Q: What is the starting design, and how does it sit on its target?

A: It is an antibody Fv against a HigA family addiction module antitoxin from Halomonadaceae, possibly just one domain of that protein.

Target: AQKRKVIVMLFQPSHPGKMIRQNFLEPLSLTMTDLASAMDVSVSSISRIVNEKSEMTADMALRLSYVLGIDAKTWMHMQALYSLHIAEKKFTSGSLVKLNFPSEPEELGEKEFYSDL

Starting design: VH: DVQLQESGPSLVKPSQTLSLTCSVTGDSITNDQWSWIRKFPGNRLEYMGYVSYDGSANYNPSLKSRISITRDTSKNQYYLDLNSVTTEDTATYYCANLAHDYWGQGTLVTVSA VL: DIVLTQSPATLSVTPGNSVSLSCRASQSKRFLIHWYQQKSHESPRLLIKFASKLLSGIPSRFSGSGSGTDFTLSINSVETEDFGMYFCQQTTFDTTTFGGGTKLEIK

In silico complex, binder last:
């Protein structure tokens, strides 16, 4: 339990812009203009994501996936984790109400459908 | 206009540490990568490594035990330290940003007793 | 590590003739190839990115080609200002290395 808490604090999610810069642009000596040209988007669009001023969009994730080879789902997942992390730092629950739903016991003998993850 | 200028000693004795400074003008070093490259007397170029925009460093594996690349964003400078030099480290040293094709003019460092 | 072998080591040419400079990689990996020119007492200058993309401001007599392990820099109708050293450079996520260079000199 304590090791899980420490591990979570050590693995703070990064904005996908950091991965673009540190794991792609810098090692490959590429400019934002180089990447924008390859993705057929404006330099300002790339610059805002790389500088963490804009969120990753699905369209940009697809273009990055084609150009850099990382799955578009992975780019979107990184953004989701980052956005949630930032929101959690500001989150307060004082004005929120937890809705309390009674558990409905499942009748034995009925099949239950599972959703995919 | 971005300009890079190397400075440091031109003569270093064997076993000492070679220390160079790159002064950058015309833009901040904080949001970019900055590298060191050297050219040996036989015209062979060697990529030495870089400091990342966040201050972490990446090194040529052949130099990893002897090299340190650091920066000081308040002075807009970055640095090369190469430990335990030998005459084989005699070269012209360039600071550079390869992505933007920015280069200093180069500084010759001779390692000699 | 990827070793880049450039040939010939020295190439003598009369201005007006065309030349090709070779760069061969020791491994077939996904990497980026760039070409640099370095004249006496100057810093290197990037000519071509991504094997074939000519940079703005570089004369159109320069071109690059190749894929896999074999890459070529071509200069169509060499001019006197073209003499000097030429280096290919590869970049992967792990390393950046330069070829040994080709010296282009007047015949």
């Amino acid at each position: 339990a304590q090791k899980r808490k420490v591990i979570v604090m050590l693995f703070q999610p990064s904005h996908p812009g950091k991965m673009i810069r540190q794991n792609f642009l810098e090692p490959l000596s590429l400019t934002m203009t180089d990447l924008a040209s390859a993705m057929d988007v404006s330099v300002s669009s790339i610059s805002r994501i790389v500088n963490e001023k804009s969120e990753m969009t699905a369209d940009m994730a697809l273009r990055l996936s084609y150009v850099l080879g990382i799955d578009a789902k992975t780019w979107m997942h990184m953004q989701a984790l980052y956005s949630l992390h930032i929101a959690e730092k500001k989150f307060t629950s004082g004005s929120l109400v937890k809705l309390n739903f009674p558990s409905e016991p499942e009748e034995l003998g009925e099949k239950e459908f599972y959703s995919d993850l | 206009d971005v300009q890079l200028q190397e400075s440091g000693p031109s003569l270093v004795k064997p076993s000492q540490t070679l220390s160079l400074t790159c002064s950058v003008t015309g833009d901040s070093i904080t949001n970019d990568q900055w590298s060191w490259i050297r050219k040996f007397p036989g015209n062979r170029l060697e990529y030495m490594g870089y400091v990342s925009y966040d201050g972490s460093a990446n090194y040529n594996p052949s130099l990893k035990s002897r090299i340190s690349i650091t920066r000081d964003t308040s002075k807009n400078q970055y640095y090369l330290d190469l430990n335990s030099v030998t005459t084989e480290d005699t070269a012209t040293y360039y600071c550079a940003n390869l992505a933007h094709d920015y280069w200093g003019q180069g500084t010759l460092v001779t390692v000699s007793a | 590590d990827i070793v880049l072998t450039q040939s010939p080591a020295t190439l003598s040419v009369t201005p007006g003739n065309s030349v090709s400079l070779s760069c061969r990689a020791s491994q077939s990996k996904r990497f980026l190839i760039h070409w640099y020119q370095q004249k006496s007492h100057e810093s290197p200058r990037l000519l071509i990115k991504f094997a074939s993309k000519l940079l703005s401001g570089i004369p159109s007599r320069f071109s690059g080609s190749g894929s896999g392990t074999d890459f070529t820099l071509s200069i169509n109708s060499v001019e006197t200002e073209d003499f000097g050293m030429y280096f290919c450079q590869q970049t992967t996520f792990d390393t950046t290395t330069f070829g040994g260079g080709t010296k282009l000199e007047i015949k």

All structures and binding outcomes here come from computation, not measurement. H: and L: mark the heavy and light chains, target residues have no prefix, and numbering is sequential along each chain.

The heavy chain's CDR-H1 and CDR-H2 meet helical Arg21, Gln22 and Glu26, while CDR-H3 lies against the loop from Ser29 to Thr31. The light chain covers Phe24, Leu28 and Leu30 and forms a salt bridge with Asp34. Each trial edits the template, meaning the best design so far.

Q: The first trial puts isoleucine in place of L:Thr91, which rests against Leu28 from CDR-L3. What happens?

A: Predicted binding is improved, and this becomes the template. L:Ile91 still touches Leu28. It keeps threonine's branched shape without the hydroxyl, which probably suits a nonpolar neighbour.

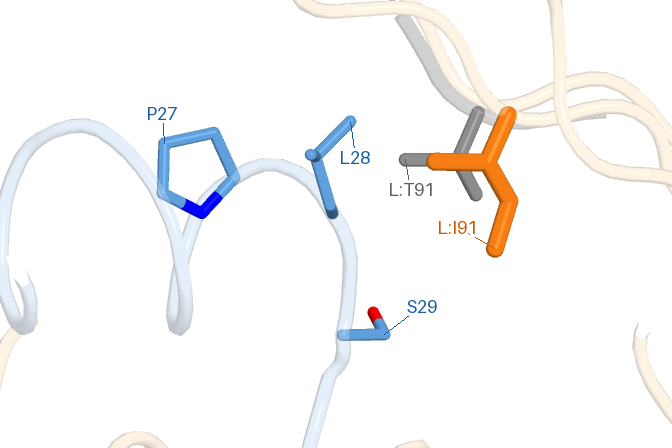
Isoleucine in place of L:Thr91 near Pro27, Leu28 and Ser29, with the old side chain gray, the new one orange and target residues blue. Only one of the repeated predictions is pictured each time, with dashes for its possible hydrogen bonds; the text follows the consensus of the predictions, so the two can differ.

Q: What about serine in place of H:Asp54, glutamate in place of L:Lys29 and serine in place of L:Asp94? Only H:Asp54 has a steady contact, a hydrogen bond to Gln22.

A: The variant scores above the template, and all three edits carry forward. H:Ser54 bonds to Gln22, H:Ser52 stops doing so, and neither light-chain position gains a contact. Removing an acid near Glu26 may help, but no edit can be credited individually.

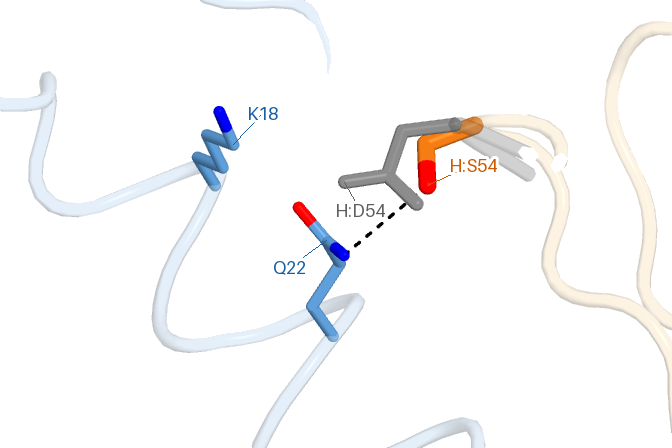
Serine in place of H:Asp54, with Lys18 and Gln22.

Q: Next come alanine in place of H:Gln33, glycine in place of H:Ser52 and leucine in place of L:Phe93. The first two old residues hydrogen-bond to Glu26, and the phenylalanine covers Phe24 and Leu28.

A: Predicted binding is about unchanged, so the template stays. Leucine keeps both hydrophobic contacts. Those Glu26 bonds go, as does H:Ser54's to Gln22, perhaps offset by H:Asn31's backbone bonding to Arg21 and H:Tyr50 reaching Pro27.

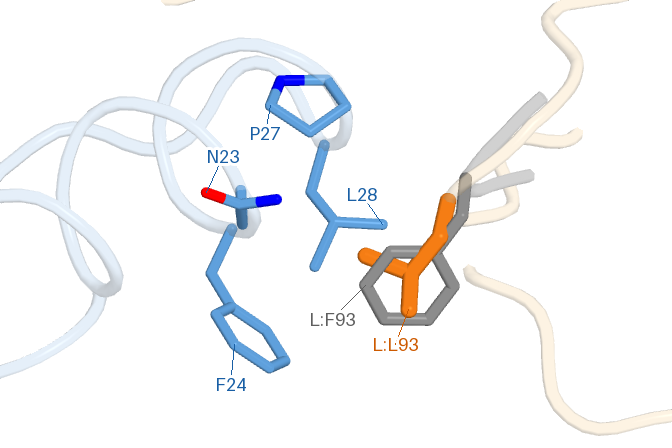
Leucine in place of L:Phe93, with Asn23, Phe24, Pro27 and Leu28.

Q: And aspartate in place of H:Ser56, which grazes Gln22?

A: It scores level with the template and is not kept. Aspartate gains a hydrogen bond to Gln22, which may be worth little if water serves both partners equally well.

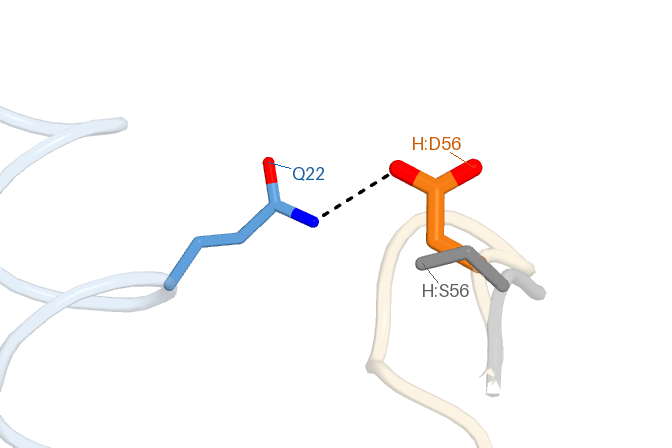
Aspartate in place of H:Ser56, beside Gln22.

Q: L:Thr96 has no steady target contact. What does isoleucine in its place do?

A: The model sees no real difference, and the template stands. Isoleucine only brushes Pro27 and Ser29, probably too lightly to matter. A hydrogen bond the template makes from L:Arg30 to Leu68's backbone disappears.

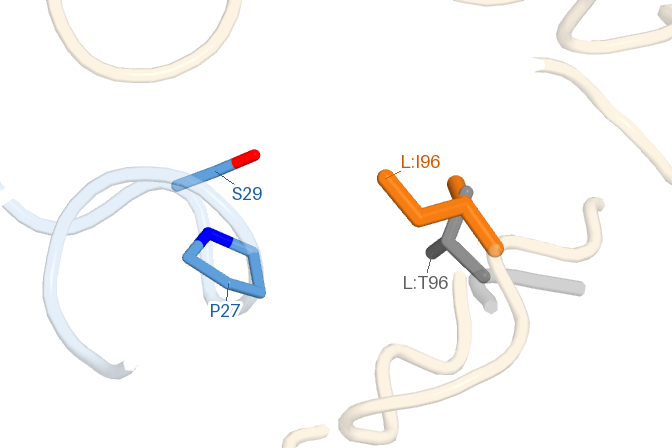
Isoleucine in place of L:Thr96, with Pro27 and Ser29.

Q: Take histidine in place of H:Asp32, asparagine in place of H:Ser54 and lysine in place of L:Leu32. The old residues respectively skim Glu26, bond to Gln22 and lean on Leu28.

A: This design is far less likely to bind, by the model. None of the new residues holds a steady contact, although H:Tyr53 gains packing on Glu26 and L:Phe31 on Leu28. Lysine's charge may be unwelcome beside a leucine, but the edits are not separated.

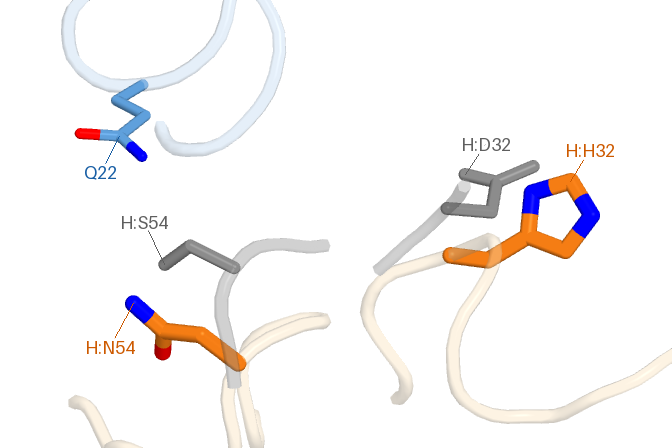
Asparagine in place of H:Ser54 and histidine in place of H:Asp32, with Gln22.

Q: What of arginine in place of H:Asp32, threonine in place of H:Ser54 and phenylalanine in place of H:Ala99? Besides the Glu26 and Gln22 contacts, this involves alanine's fit against Ser29 and Leu30.

A: It scores far below the template, and no reliable binding geometry emerges. A ring might crowd the loop where a methyl fitted, though either other edit could be responsible.

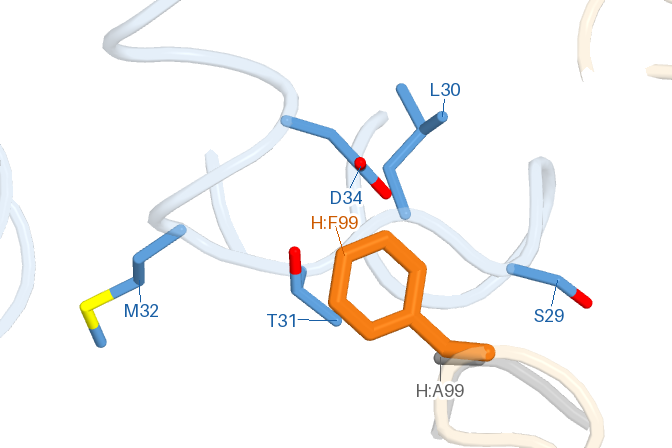
Phenylalanine in place of H:Ala99, overlaid on the earlier pose, with Ser29, Leu30, Thr31, Met32 and Asp34.

Q: Another trial has valine in place of L:Arg30, tyrosine in place of L:Ile91 and methionine in place of L:Thr92. Arginine bonds to Leu68's backbone, isoleucine meets Leu28, and threonine lightly touches Pro27 and Leu28.

A: Predicted binding is greatly reduced, and the model cannot place the antibody with confidence. Valine's side chain cannot hydrogen-bond, and two larger residues may overfill the space at Leu28. Their shares of the loss are unknown.

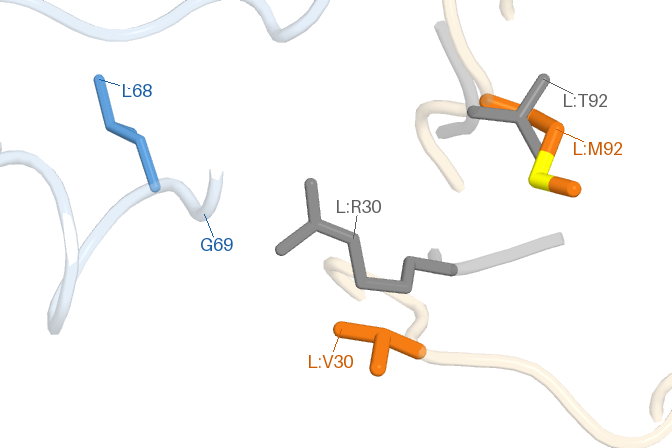
Valine in place of L:Arg30 and methionine in place of L:Thr92, overlaid on the earlier pose, with Leu68 and Gly69.

Q: What about alanine in place of H:Gln33 alone? Glutamine lies against Glu26 and bonds to its backbone.

A: The two designs score about alike, so the template stays. Alanine still touches Glu26, H:Tyr50 gains Pro27, and L:Arg30 loses its Leu68 bond. Glutamine's hydrogen bond appears dispensable.

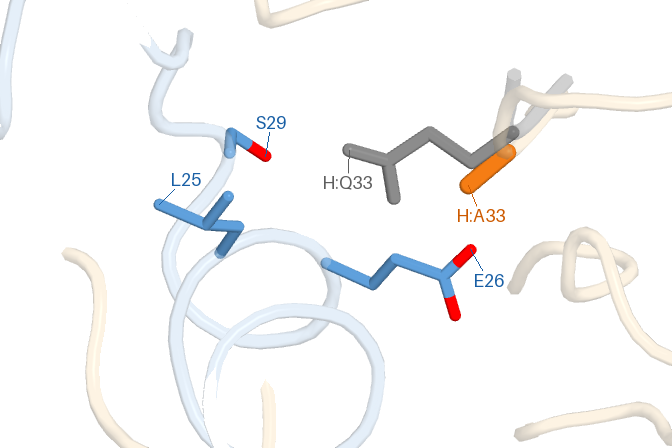
Alanine in place of H:Gln33, with Leu25, Glu26 and Ser29.

Q: And arginine in place of H:Leu98, a CDR-H3 residue that hardly reaches Ser29?

A: Binding becomes much less likely, by the model, with no dependable pose. So faint a contact does not explain this. Leucine may instead support the shape of this short loop.

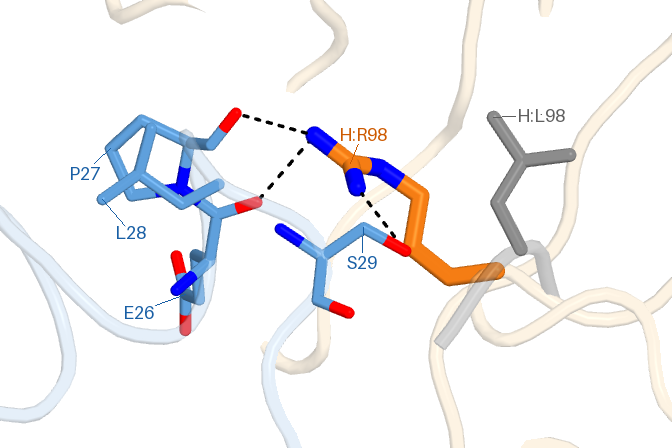
Arginine in place of H:Leu98, with Glu26, Pro27, Leu28 and Ser29.

Q: Consider glycine in place of H:Asn31, tryptophan in place of H:Asp32 and phenylalanine in place of L:Ile91. The first two old residues just brush Arg21 and Glu26, respectively, while isoleucine sits against Leu28.

A: The result scores far below the template, its placement uncertain. Both aromatics tried at L:91 accompany large predicted losses, suggesting limited room, but so does every replacement of H:Asp32. Neither position is isolated.

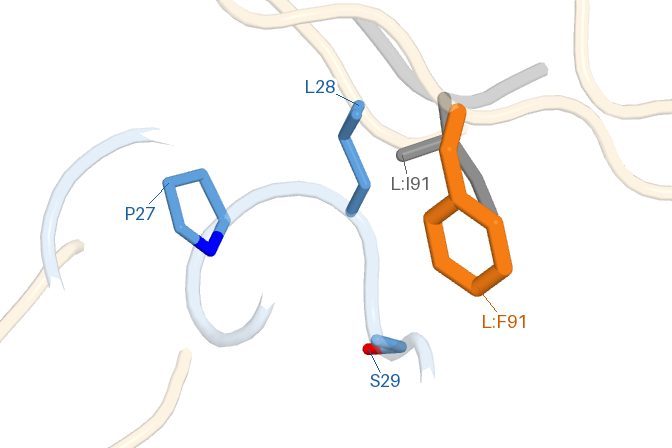
Phenylalanine in place of L:Ile91, with Pro27, Leu28 and Ser29.

Q: L:Phe50 in CDR-L2 lies across Leu30 and Asp34. How does arginine in its place fare?

A: Predicted binding is reduced. Arginine forms a salt bridge with Asp34 but gives up Leu30, which L:Leu32 now touches. With L:Lys49 already pairing with Asp34, a second charge probably offers less than the ring's nonpolar cover.

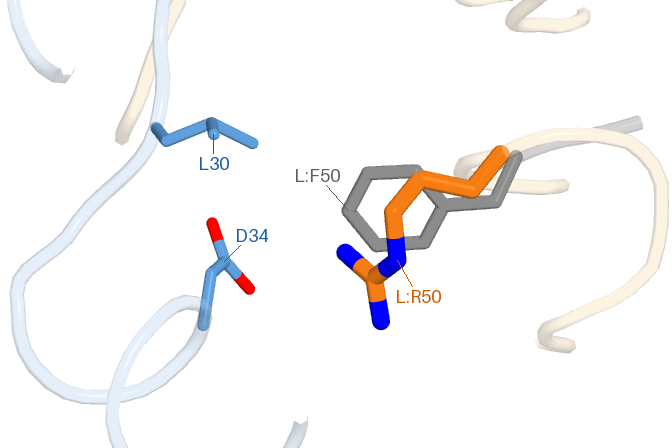
Arginine in place of L:Phe50, with Leu30 and Asp34.

Q: And leucine in place of H:Tyr50, whose side chain rests on Glu26?

A: That scores below the template. Leucine makes no steady contact, and H:Ser54 loses its Gln22 bond. The shorter side chain probably cannot reach as the ring does.

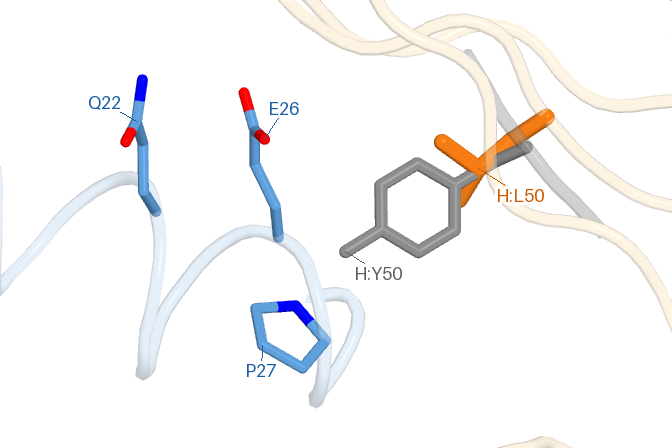
Leucine in place of H:Tyr50, with Gln22, Glu26 and Pro27.

Q: What follows from lysine in place of both H:Gln33 and H:Tyr50, which contact Glu26, plus tyrosine in place of L:Lys49, the framework partner of Asp34?

A: Predicted binding is sharply reduced, with no trustworthy pose. Two lysines might seem to complement Glu26, but they could repel each other, and the design also gives up the H:Tyr50 ring and the salt bridge. Any of these may contribute.

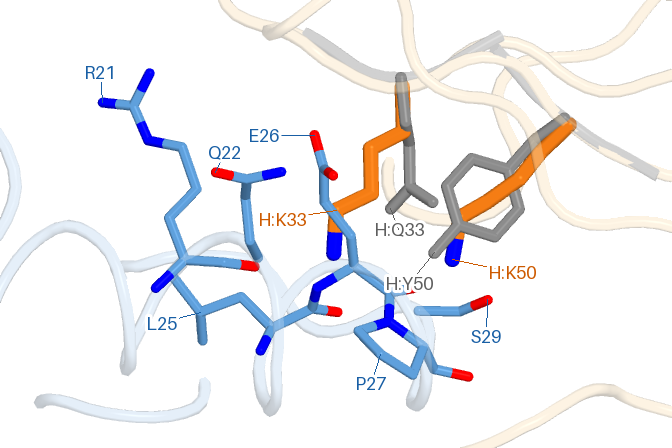
Lysine in place of H:Gln33 and H:Tyr50, overlaid on the earlier pose, with Arg21, Gln22, Leu25, Glu26, Pro27 and Ser29.

Q: Now take alanine in place of H:Gln33, methionine in place of H:His100 and leucine in place of L:Phe93. The old residues touch Glu26, Thr31, and Phe24 with Leu28, respectively.

A: The model rates this far less likely to bind. The antibody shifts: methionine only skims Ser29, alanine loses Glu26, H:Ala99 leaves Ser29, and H:Tyr53 and H:Ser54 leave Gln22. Leucine keeps its contacts. The other two edits were tolerated earlier, so losing histidine against Thr31 is the likeliest cause, though untested alone.

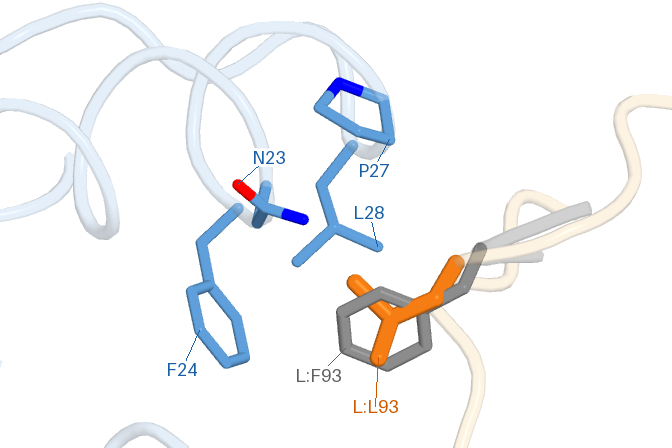
Leucine in place of L:Phe93, with Asn23, Phe24, Pro27 and Leu28.

Q: What about serine in place of H:Leu98, with its faint touch on Ser29?

A: It scores far below the template. Serine's backbone bonds to Ser29 and L:Leu32 gains Leu30, but H:Tyr50 and H:Ser52 lose Glu26, and H:Tyr53 comes off Gln22. With small and large polar replacements both faring poorly, leucine's hydrophobic bulk probably helps organise the binding surface.

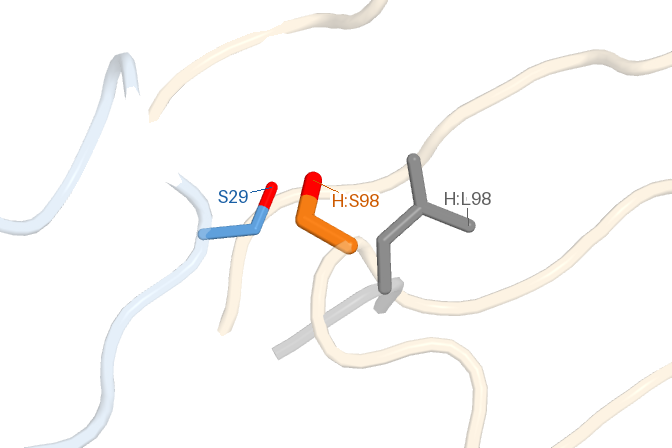
Serine in place of H:Leu98, beside Ser29.

Q: Next are alanine in place of H:Gln33, serine in place of H:Tyr53 and aspartate in place of H:Ser56. Glutamine contacts Glu26, and H:Ser56 grazes Gln22. Tyrosine lies on Arg21 and Gln22 while its backbone bonds to Glu26.

A: Predicted binding is improved, and all three edits enter the template. H:Ser53 keeps the backbone bond and adds hydrogen bonds to Gln22 and Glu26. H:Ala33 touches Glu26, while H:Asp56 has no steady contact. Elsewhere, H:Asn31's backbone bonds to Arg21, H:Tyr50 gains Pro27, L:Leu32 moves from Leu28 to Leu30, and the H:Ser54–Gln22 and L:Arg30–Leu68 bonds go.

The other two edits were each neutral alone, which points to a small hydroxyl at H:53 suiting this polar patch, though the combination may matter.

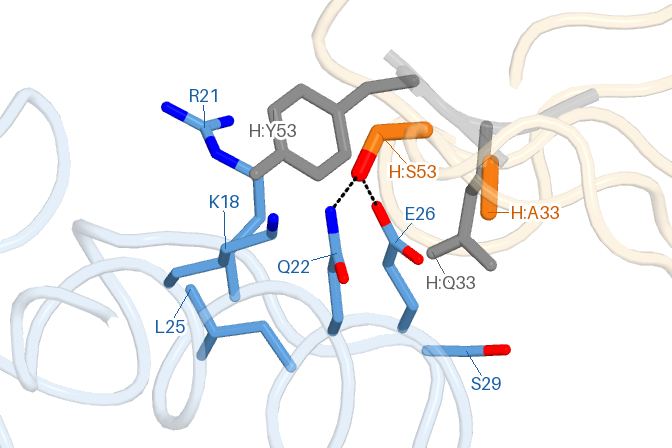
Serine in place of H:Tyr53 and alanine in place of H:Gln33, with Lys18, Arg21, Gln22, Leu25, Glu26 and Ser29.

Q: Which design is best overall?

A: That last one. It scores far above the start, has a confidently predicted interface, and carries H:Ala33, H:Ser53, H:Ser54, H:Asp56, L:Glu29, L:Ile91 and L:Ser94.

Final design: VH: DVQLQESGPSLVKPSQTLSLTCSVTGDSITNDAWSWIRKFPGNRLEYMGYVSSSGDANYNPSLKSRISITRDTSKNQYYLDLNSVTTEDTATYYCANLAHDYWGQGTLVTVSA VL: DIVLTQSPATLSVTPGNSVSLSCRASQSERFLIHWYQQKSHESPRLLIKFASKLLSGIPSRFSGSGSGTDFTLSINSVETEDFGMYFCQQITFSTTTFGGGTKLEIK

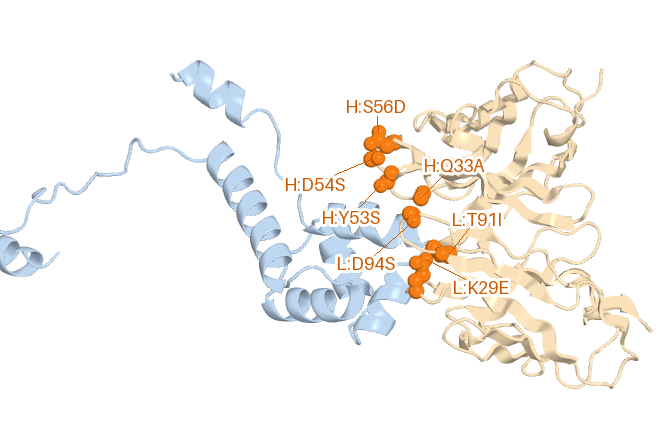
The final complex, with the target pale blue, the binder pale orange and side chains that differ from the start as orange spheres.

Q: What does this target want from a binder?

A: The predictions favor small hydrogen-bonding residues facing Gln22 and Glu26, as H:Ser52 and H:Ser53 provide, with a ring at H:50 over Glu26 and Pro27. Alanine suffices at H:33.

They favor nonpolar cover for Phe24, Leu28 and Leu30, from L:Ile91, L:Phe93, L:Leu32 and L:Phe50. Around these, L:Lys49 pairs with Asp34, H:Asn31 meets Arg21, and L:Arg30 bonds to Val67's backbone. CDR-H3 fares best keeping hydrophobic H:Leu98, with small H:Ala99 and H:His100 against the Ser29 to Thr31 loop.

They disfavor polar residues at H:98 and giving up the ring at H:50 or L:50, even for a salt bridge. Less certainly, because those edits came in groups, they argue against bulk at H:99, aromatics at L:91, lysine at L:32 and replacing H:Asp32 or H:His100.